The target was a tetratricopeptide repeat protein from Streptomyces, possibly a single domain of it: MLGEDNPHTLRTRNNLAFAHQSAGDLGQAIPLFKQTNEDIVRVLGDSHPATRAVAANLAAVLGARGTGGPTFKK

The starting binder was a nanobody, numbered here sequentially rather than by an antibody scheme: QVQLQESGGGLVQPGGSLRLSCIASGRTSDIDLMGWFRQVPGKERTFVSGIDWDDDSTYYVNSVKGRFTISRDRAKNTVYLQMNSLKPEDTAVYYCAAILFWGRRIYWGQGTQVTVSS

In silico complex, binder last:
Amino acid sequence: MLGEDNPHTLRTRNNLAFAHQSAGDLGQAIPLFKQTNEDIVRVLGDSHPATRAVAANLAAVLGARGTGGPTFKK
Amino acid sequence: QVQLQESGGGLVQPGGSLRLSCIASGRTSDIDLMGWFRQVPGKERTFVSGIDWDDDSTYYVNSVKGRFTISRDRAKNTVYLQMNSLKPEDTAVYYCAAILFWGRRIYWGQGTQVTVSS
């Protein structure tokens, strides 16, 4: 289904993952970031600015998991 | 850059309805997604519903599907949450959120209390 792979849908998935992270719900945030990262790399490639933004968000949430708390900033 | 003001909370009996509103001001053209989270004291703030700011696609947590409806008024920069068939488990502080720039920024409102009690 190519509709789930369009950049607009990937943006929304990333935004929801970020909102979960910001709320402190890493249990929902991390799987959603991981899946979104895999899909956006496939759809847009690893050098696309949107792909890099998702990868940075994933890296940040994985680092926060190691510290046990959210790293969200205003 | 973005300020959010919620309204519409209150006390209602089980089975009742409320409509929450959230007015966005400031640099609203950069908003990707707006939505609602809720928080019970002592617990994490959890997702309730969201609406994509460009194409109006809607998203719901399973526990509210069929009971809650999210919508927006583009002219007023306002998102609404129509809450029907309310249950005591829906009791929480409801926060409006705006997410910008592929999740690089989030802004929160101050919250509005919804209480559902028999």

All structures and binding outcomes below came from computation, and none was measured.

The site lay on the target's helices. Binder D32 in CDR1 and D52, D54 and D55 in CDR2 formed an acidic cluster around target H8 and R11. Binder L33, F37, F47, Y59, I99 and I106 covered the target surface from T12 to A23. In CDR3, W102 sat among target L10, R11, N14, I40, A50 and V54, while the backbone of W102 and G103 hydrogen-bonded to target N14, N15 and N57. Each mutant was compared with the parent sequence, meaning the best design up to that point.

In the Y59H mutant, the predicted interaction with the target was preserved. The CDR2 tyrosine had rested against target T12 and L16, and the smaller histidine reached only L16. The T12 contact therefore seemed to be worth little, but without a gain the mutation was not kept.

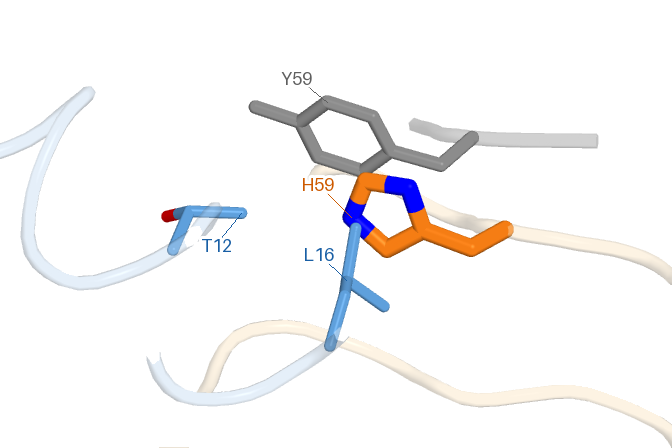
Y59H beside target T12 and L16, with the old side chain in gray, the new one in orange and target residues in blue. Throughout, dashed lines are the polar contacts of just the one model drawn; a bond that most other predictions lack is treated as absent in the text.

Introducing R105E into CDR3 left the predicted affinity about unchanged. The arginine had only grazed target F18, which may explain why reversing its charge cost so little. The mutant could not be placed reliably on the target, however, and the parent sequence stood.

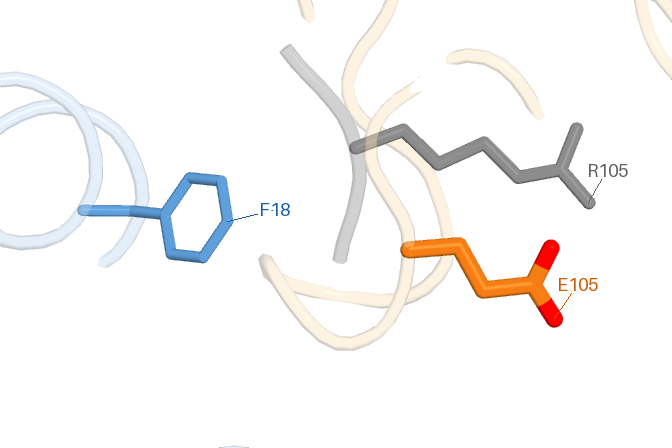
R105E, shown with target F18.

Following D32E+Y59K+G103D, the binder was expected to bind less tightly. In the parent sequence, D32 had formed a salt bridge with target R11 and a hydrogen bond to N15, Y59 had covered target T12 and L16, and the G103 backbone had bonded to target N15. No dependable binding arrangement emerged for the mutant, so the loss could not be traced to one mutation. All three were set aside.

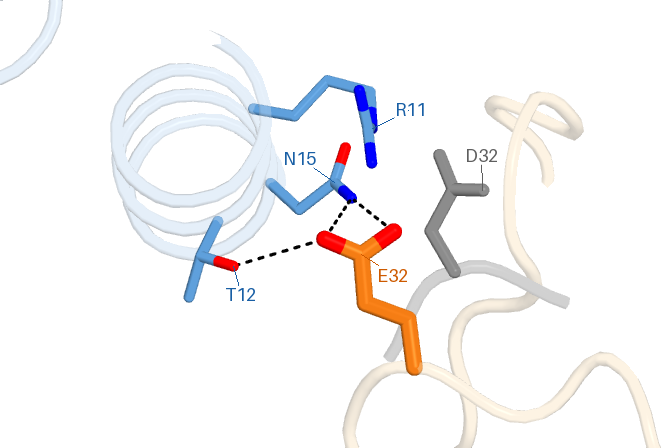
The D32E mutation of this combination, with target R11, T12 and N15.

The R105S mutant was judged about equivalent to the parent sequence in predicted binding and was not adopted. Serine gave up the arginine's faint touch on target F18 and made no lasting contact of its own. Together with R105E, this suggested that the position needed neither length nor positive charge.

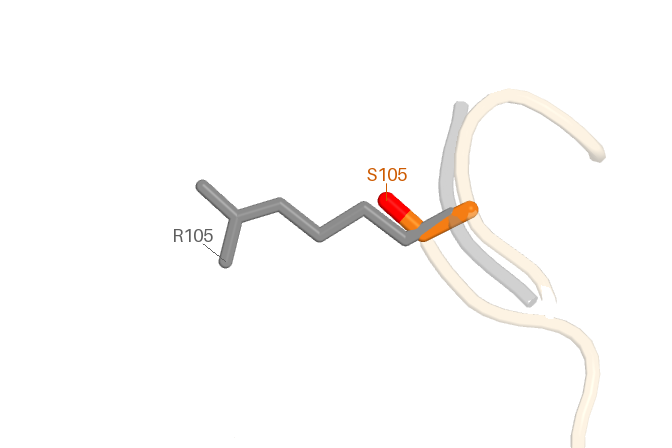
R105S, with the old binder overlaid on the new pose and no target residue near enough to draw.

With Y59W, the modelled interaction stayed at about the same strength. Tryptophan lay against target T12 and L16 just as tyrosine had. The larger ring found no additional partner, and Y59 remained.

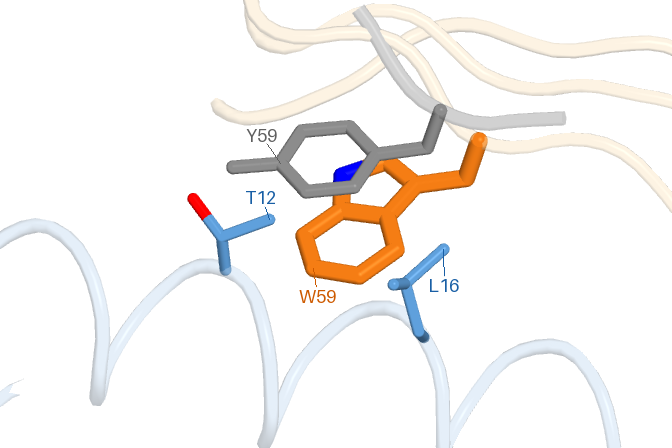
Y59W next to target T12 and L16.

Introducing G103P decreased the predicted affinity, and glycine was retained. Its backbone had hydrogen-bonded to target N15, whereas the mutant had no well-defined position on the target. Proline lacks an amide hydrogen and restricts backbone angles, so it may have disrupted that bond or the shape of CDR3 beside W102.

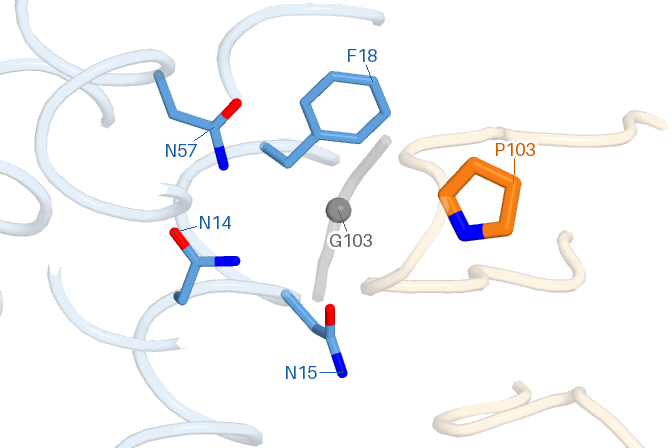
G103P overlaid on the earlier pose, with target N14, N15, F18 and N57.

After R104Q, the binder was expected to bind about as tightly as the parent sequence, which stayed in place. This CDR3 arginine had brushed target F18 and A53, and glutamine brushed target A53 and N57 instead. One marginal set of contacts had apparently been exchanged for another.

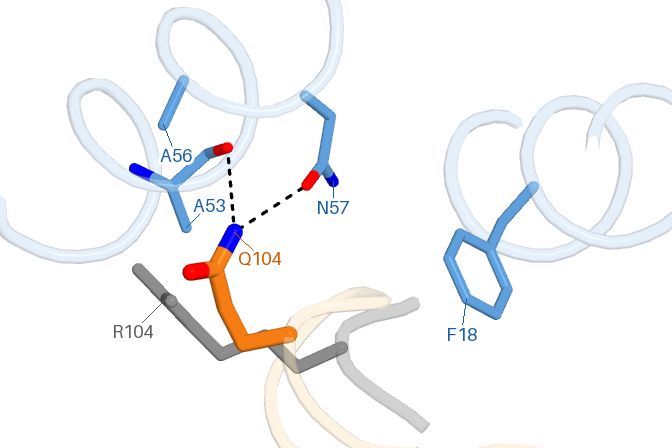
R104Q among target F18, A53, A56 and N57.

The D32E mutant was judged better in predicted binding and became the parent sequence. Glutamate still leaned on target R11 and hydrogen-bonded to target N15, although the salt bridge to R11 was no longer seen. Its extra methylene may have allowed a more relaxed reach, but the contacts alone did not explain the gain. The result also cast suspicion on Y59K or G103D in the earlier triple mutant.

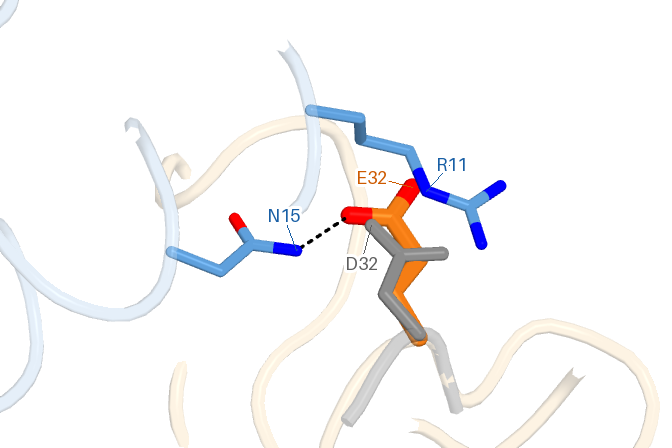
D32E beside target R11 and N15.

In the D54E+T58A+R104Q mutant, the predicted interaction was strengthened, and all three mutations were carried forward. E54 kept the aspartate's contact with target H8 and its salt bridge to target R11, while position 58 made no steady contact before or after. The visible change was at Q104, which now settled against target A53 and hydrogen-bonded to the A53 backbone and to target N57. An amide suits such partners because it can both donate and accept hydrogen bonds. Yet R104Q alone had been neutral in the earlier background, so no single mutation could be credited.

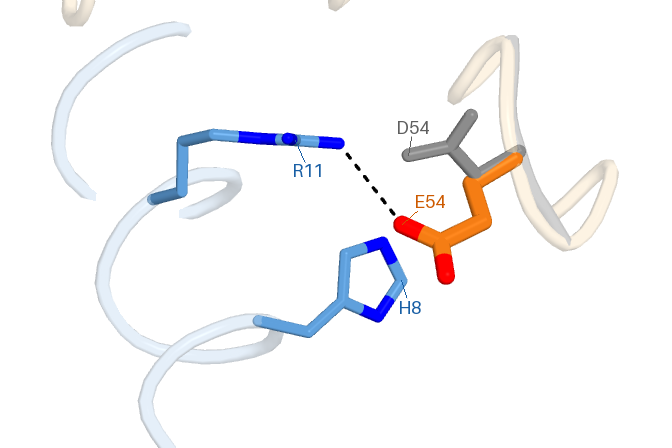
The D54E mutation, with target H8 and R11.

Introducing E32D, a return to the starting residue, greatly decreased the predicted affinity. Aspartate regained the salt bridge to target R11, kept the hydrogen bond to target N15 and also pressed against that asparagine. These added contacts did not account for the loss, but glutamate had now been preferred in two backgrounds, and it stayed.

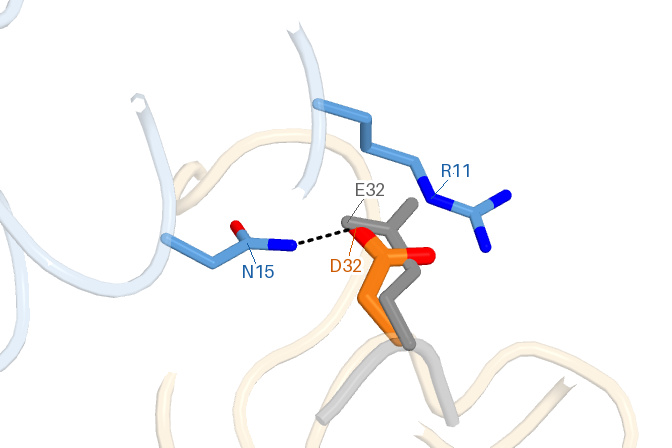
E32D beside target R11 and N15.

Following E32D+E54S+Q104R, the binder was expected to bind far less tightly, and the mutant was dropped. D32 paired with target R11 but made no hydrogen bond to target N15. S54 lost target H8 and offered R11 a hydrogen bond in place of a salt bridge, while R104 traded the bonds to target A53 and N57 for a glancing touch on F18. Elsewhere, binder D52 gained a salt bridge to target R11, and binder F47 left target H20. Since E32D alone had caused a large loss, the cost of the other two mutations was unclear.

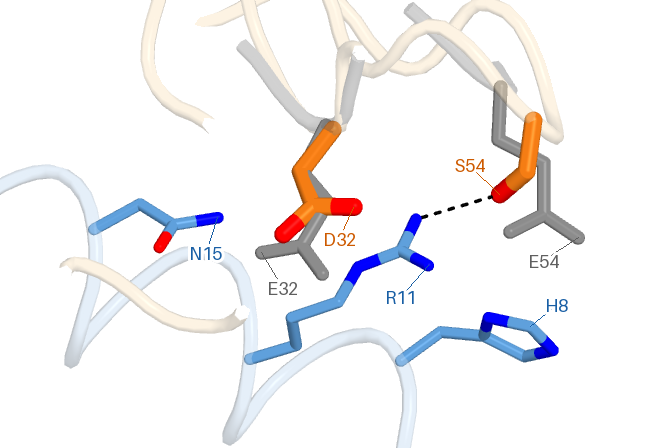
E54S and E32D, with target H8, R11 and N15.

The D55Y+W102E+Q104Y mutant was judged far worse in predicted binding and was discarded. D55 had touched target H8, W102 had filled the largely hydrophobic pocket lined by target L10, I40, A50 and V54, and Q104 had bonded to target A53 and N57. The mutant gave no trustworthy complex. Burying a carboxylate in that pocket was a plausible cause, though the two new tyrosines could also have contributed.

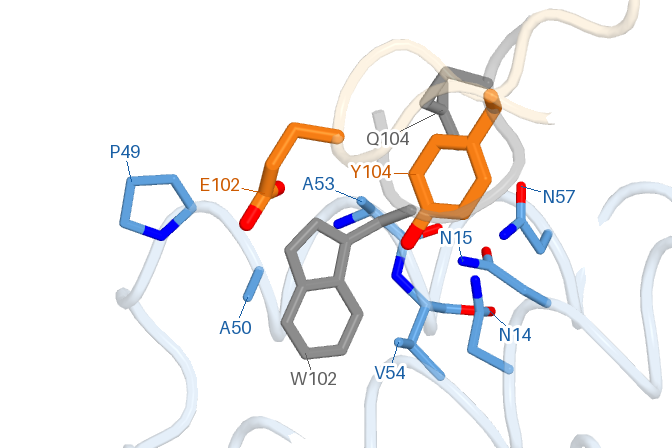
W102E and Q104Y overlaid on the earlier pose, with target residues including N14, A50, A53, V54 and N57.

In the D52Q+Y59N+I106Y mutant, the modelled interaction was weakened. D52 had hydrogen-bonded to target H8 and T12, whereas Q52 lay against T12 and bonded to its backbone. N59 lost target T12 and scarcely reached L16, while Y106 kept target F18 and added F72 and K73. The binder shifted, bringing its F37 and W108 onto target F72 and its R45 near the similarly charged target K74. Binder F37, F47 and I99 also lost their respective contacts with target A19, H20 and N15. Contacts near the target's C-terminus apparently did not repay those lost on the helix, and none of the mutations was kept.

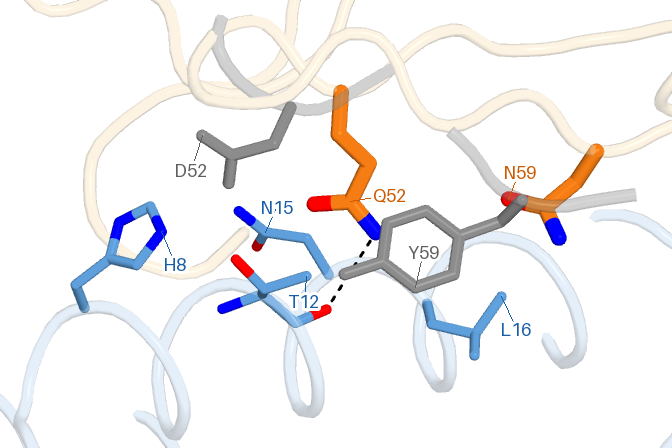
D52Q and Y59N, with target H8, T12, N15 and L16.

Introducing Y59E left the computed affinity about the same, so tyrosine stayed. Like histidine before it, glutamate kept target L16 and lost T12, while binder D55 gained a hydrogen bond to target H8. Position 59 did not appear to need an aromatic ring at all.

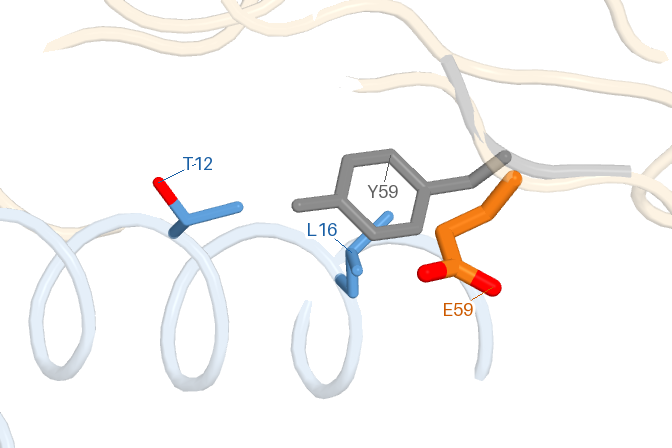
Y59E next to target T12 and L16.

After L33R, the binder was expected to hold the target far less tightly, and leucine was retained. This CDR1 residue had sat against target N15, and with arginine the binder's placement became uncertain. A long, charged side chain probably fitted poorly into a space that suited a compact, nonpolar one.

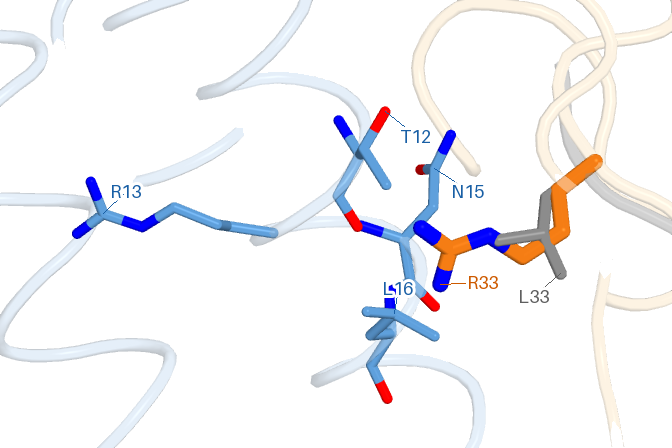
L33R overlaid on the earlier pose, with target T12, R13, N15 and L16.

The W102F mutant was judged worse than the parent sequence in predicted binding. Phenylalanine preserved the backbone hydrogen bonds to target N14 and N57 and most of the pocket contacts, but it lost target L10 while picking up A53. Binder D55 also gained a hydrogen bond to target H8. The smaller ring seemed to fill the pocket less completely, and tryptophan was kept.

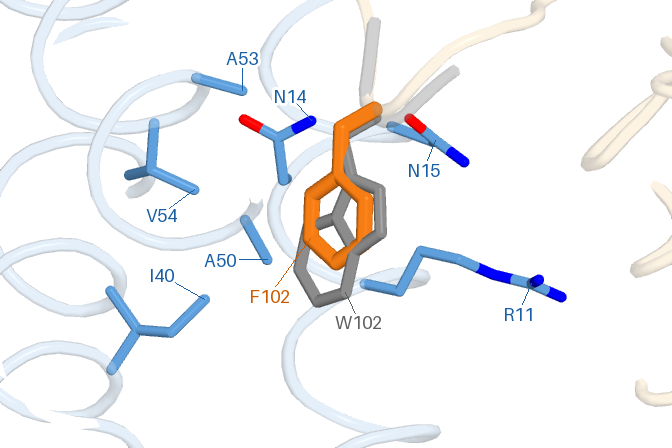
W102F among target R11, N14, N15, I40, A50, A53 and V54.

In the M34V mutant, the predicted interaction was greatly strengthened, and this became the parent sequence. Neither methionine nor valine at this CDR1 position made steady contact with the target, so direct contacts offered no explanation. This side chain usually points into a nanobody's core, and the shorter, branched valine may have adjusted how neighbouring E32 and L33 were presented.

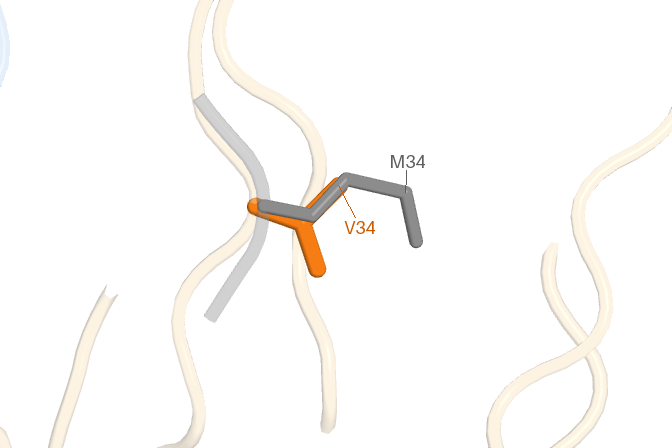
M34V, with no target residue near enough to draw.

Introducing G103R sharply decreased the predicted affinity, and the mutation was rejected. Glycine had bonded through its backbone to target N15, but the mutant yielded no reliable arrangement. Because arginine retains the amide hydrogen that proline lacks, the simplest reading of both results was that this position needed glycine's small size or backbone freedom.

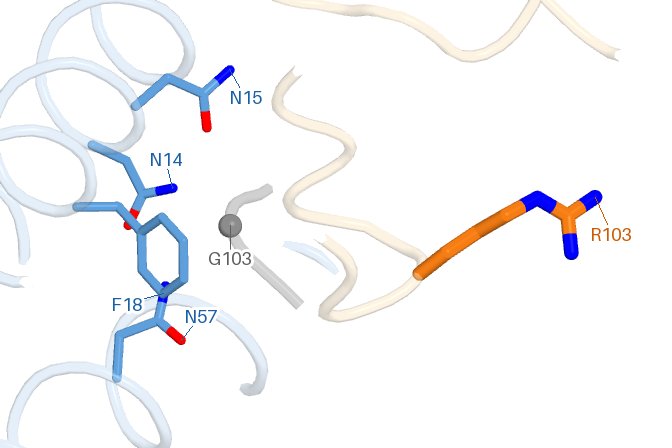
G103R overlaid on the earlier pose, with target N14, N15, F18 and N57.

The best design overall carried D32E+M34V+D54E+T58A+R104Q. Its interface was modelled with confidence, and its predicted binding was far better than that of the starting nanobody.

Its sequence was: QVQLQESGGGLVQPGGSLRLSCIASGRTSDIELVGWFRQVPGKERTFVSGIDWEDDSAYYVNSVKGRFTISRDRAKNTVYLQMNSLKPEDTAVYYCAAILFWGQRIYWGQGTQVTVSS

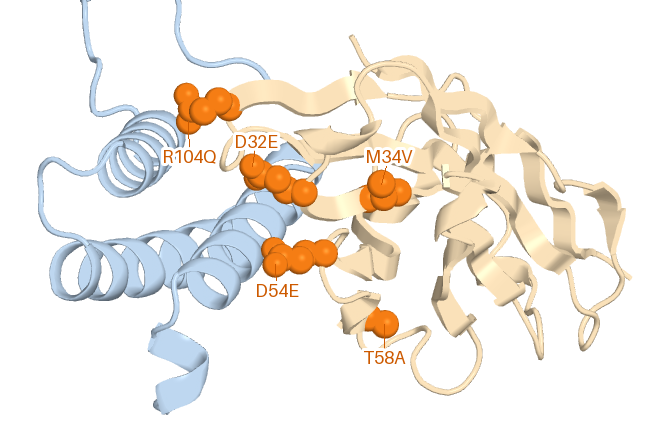
The whole final complex, with the target in pale blue, the binder in pale orange and side chains that differed from the start as orange spheres.

Taken together, the predictions favored a CDR3 with tryptophan at 102, filling the pocket between target L10, I40, A50 and V54, followed by glycine at 103, with their backbones bonded to target N14, N15 and N57. In CDR1 they favored glutamate over aspartate at 32, facing target R11 and N15, along with leucine at 33 and valine at 34, which appeared to act indirectly. Glutamate at 54, against target H8 and R11, and glutamine at 104, against target A53 and N57, were supported only as a group with A58. Hydrophobic binder residues F37, F47, I99 and I106 completed the interface along the target helix from N15 to A23, while positions 59 and 105 tolerated several replacements without benefit.

The changes to avoid, according to the predictions, were shortening E32, putting arginine at 33, shrinking the ring at 102 and replacing G103. Combinations that put a charge in the tryptophan pocket or shifted the binder toward the target's C-terminus also fared poorly.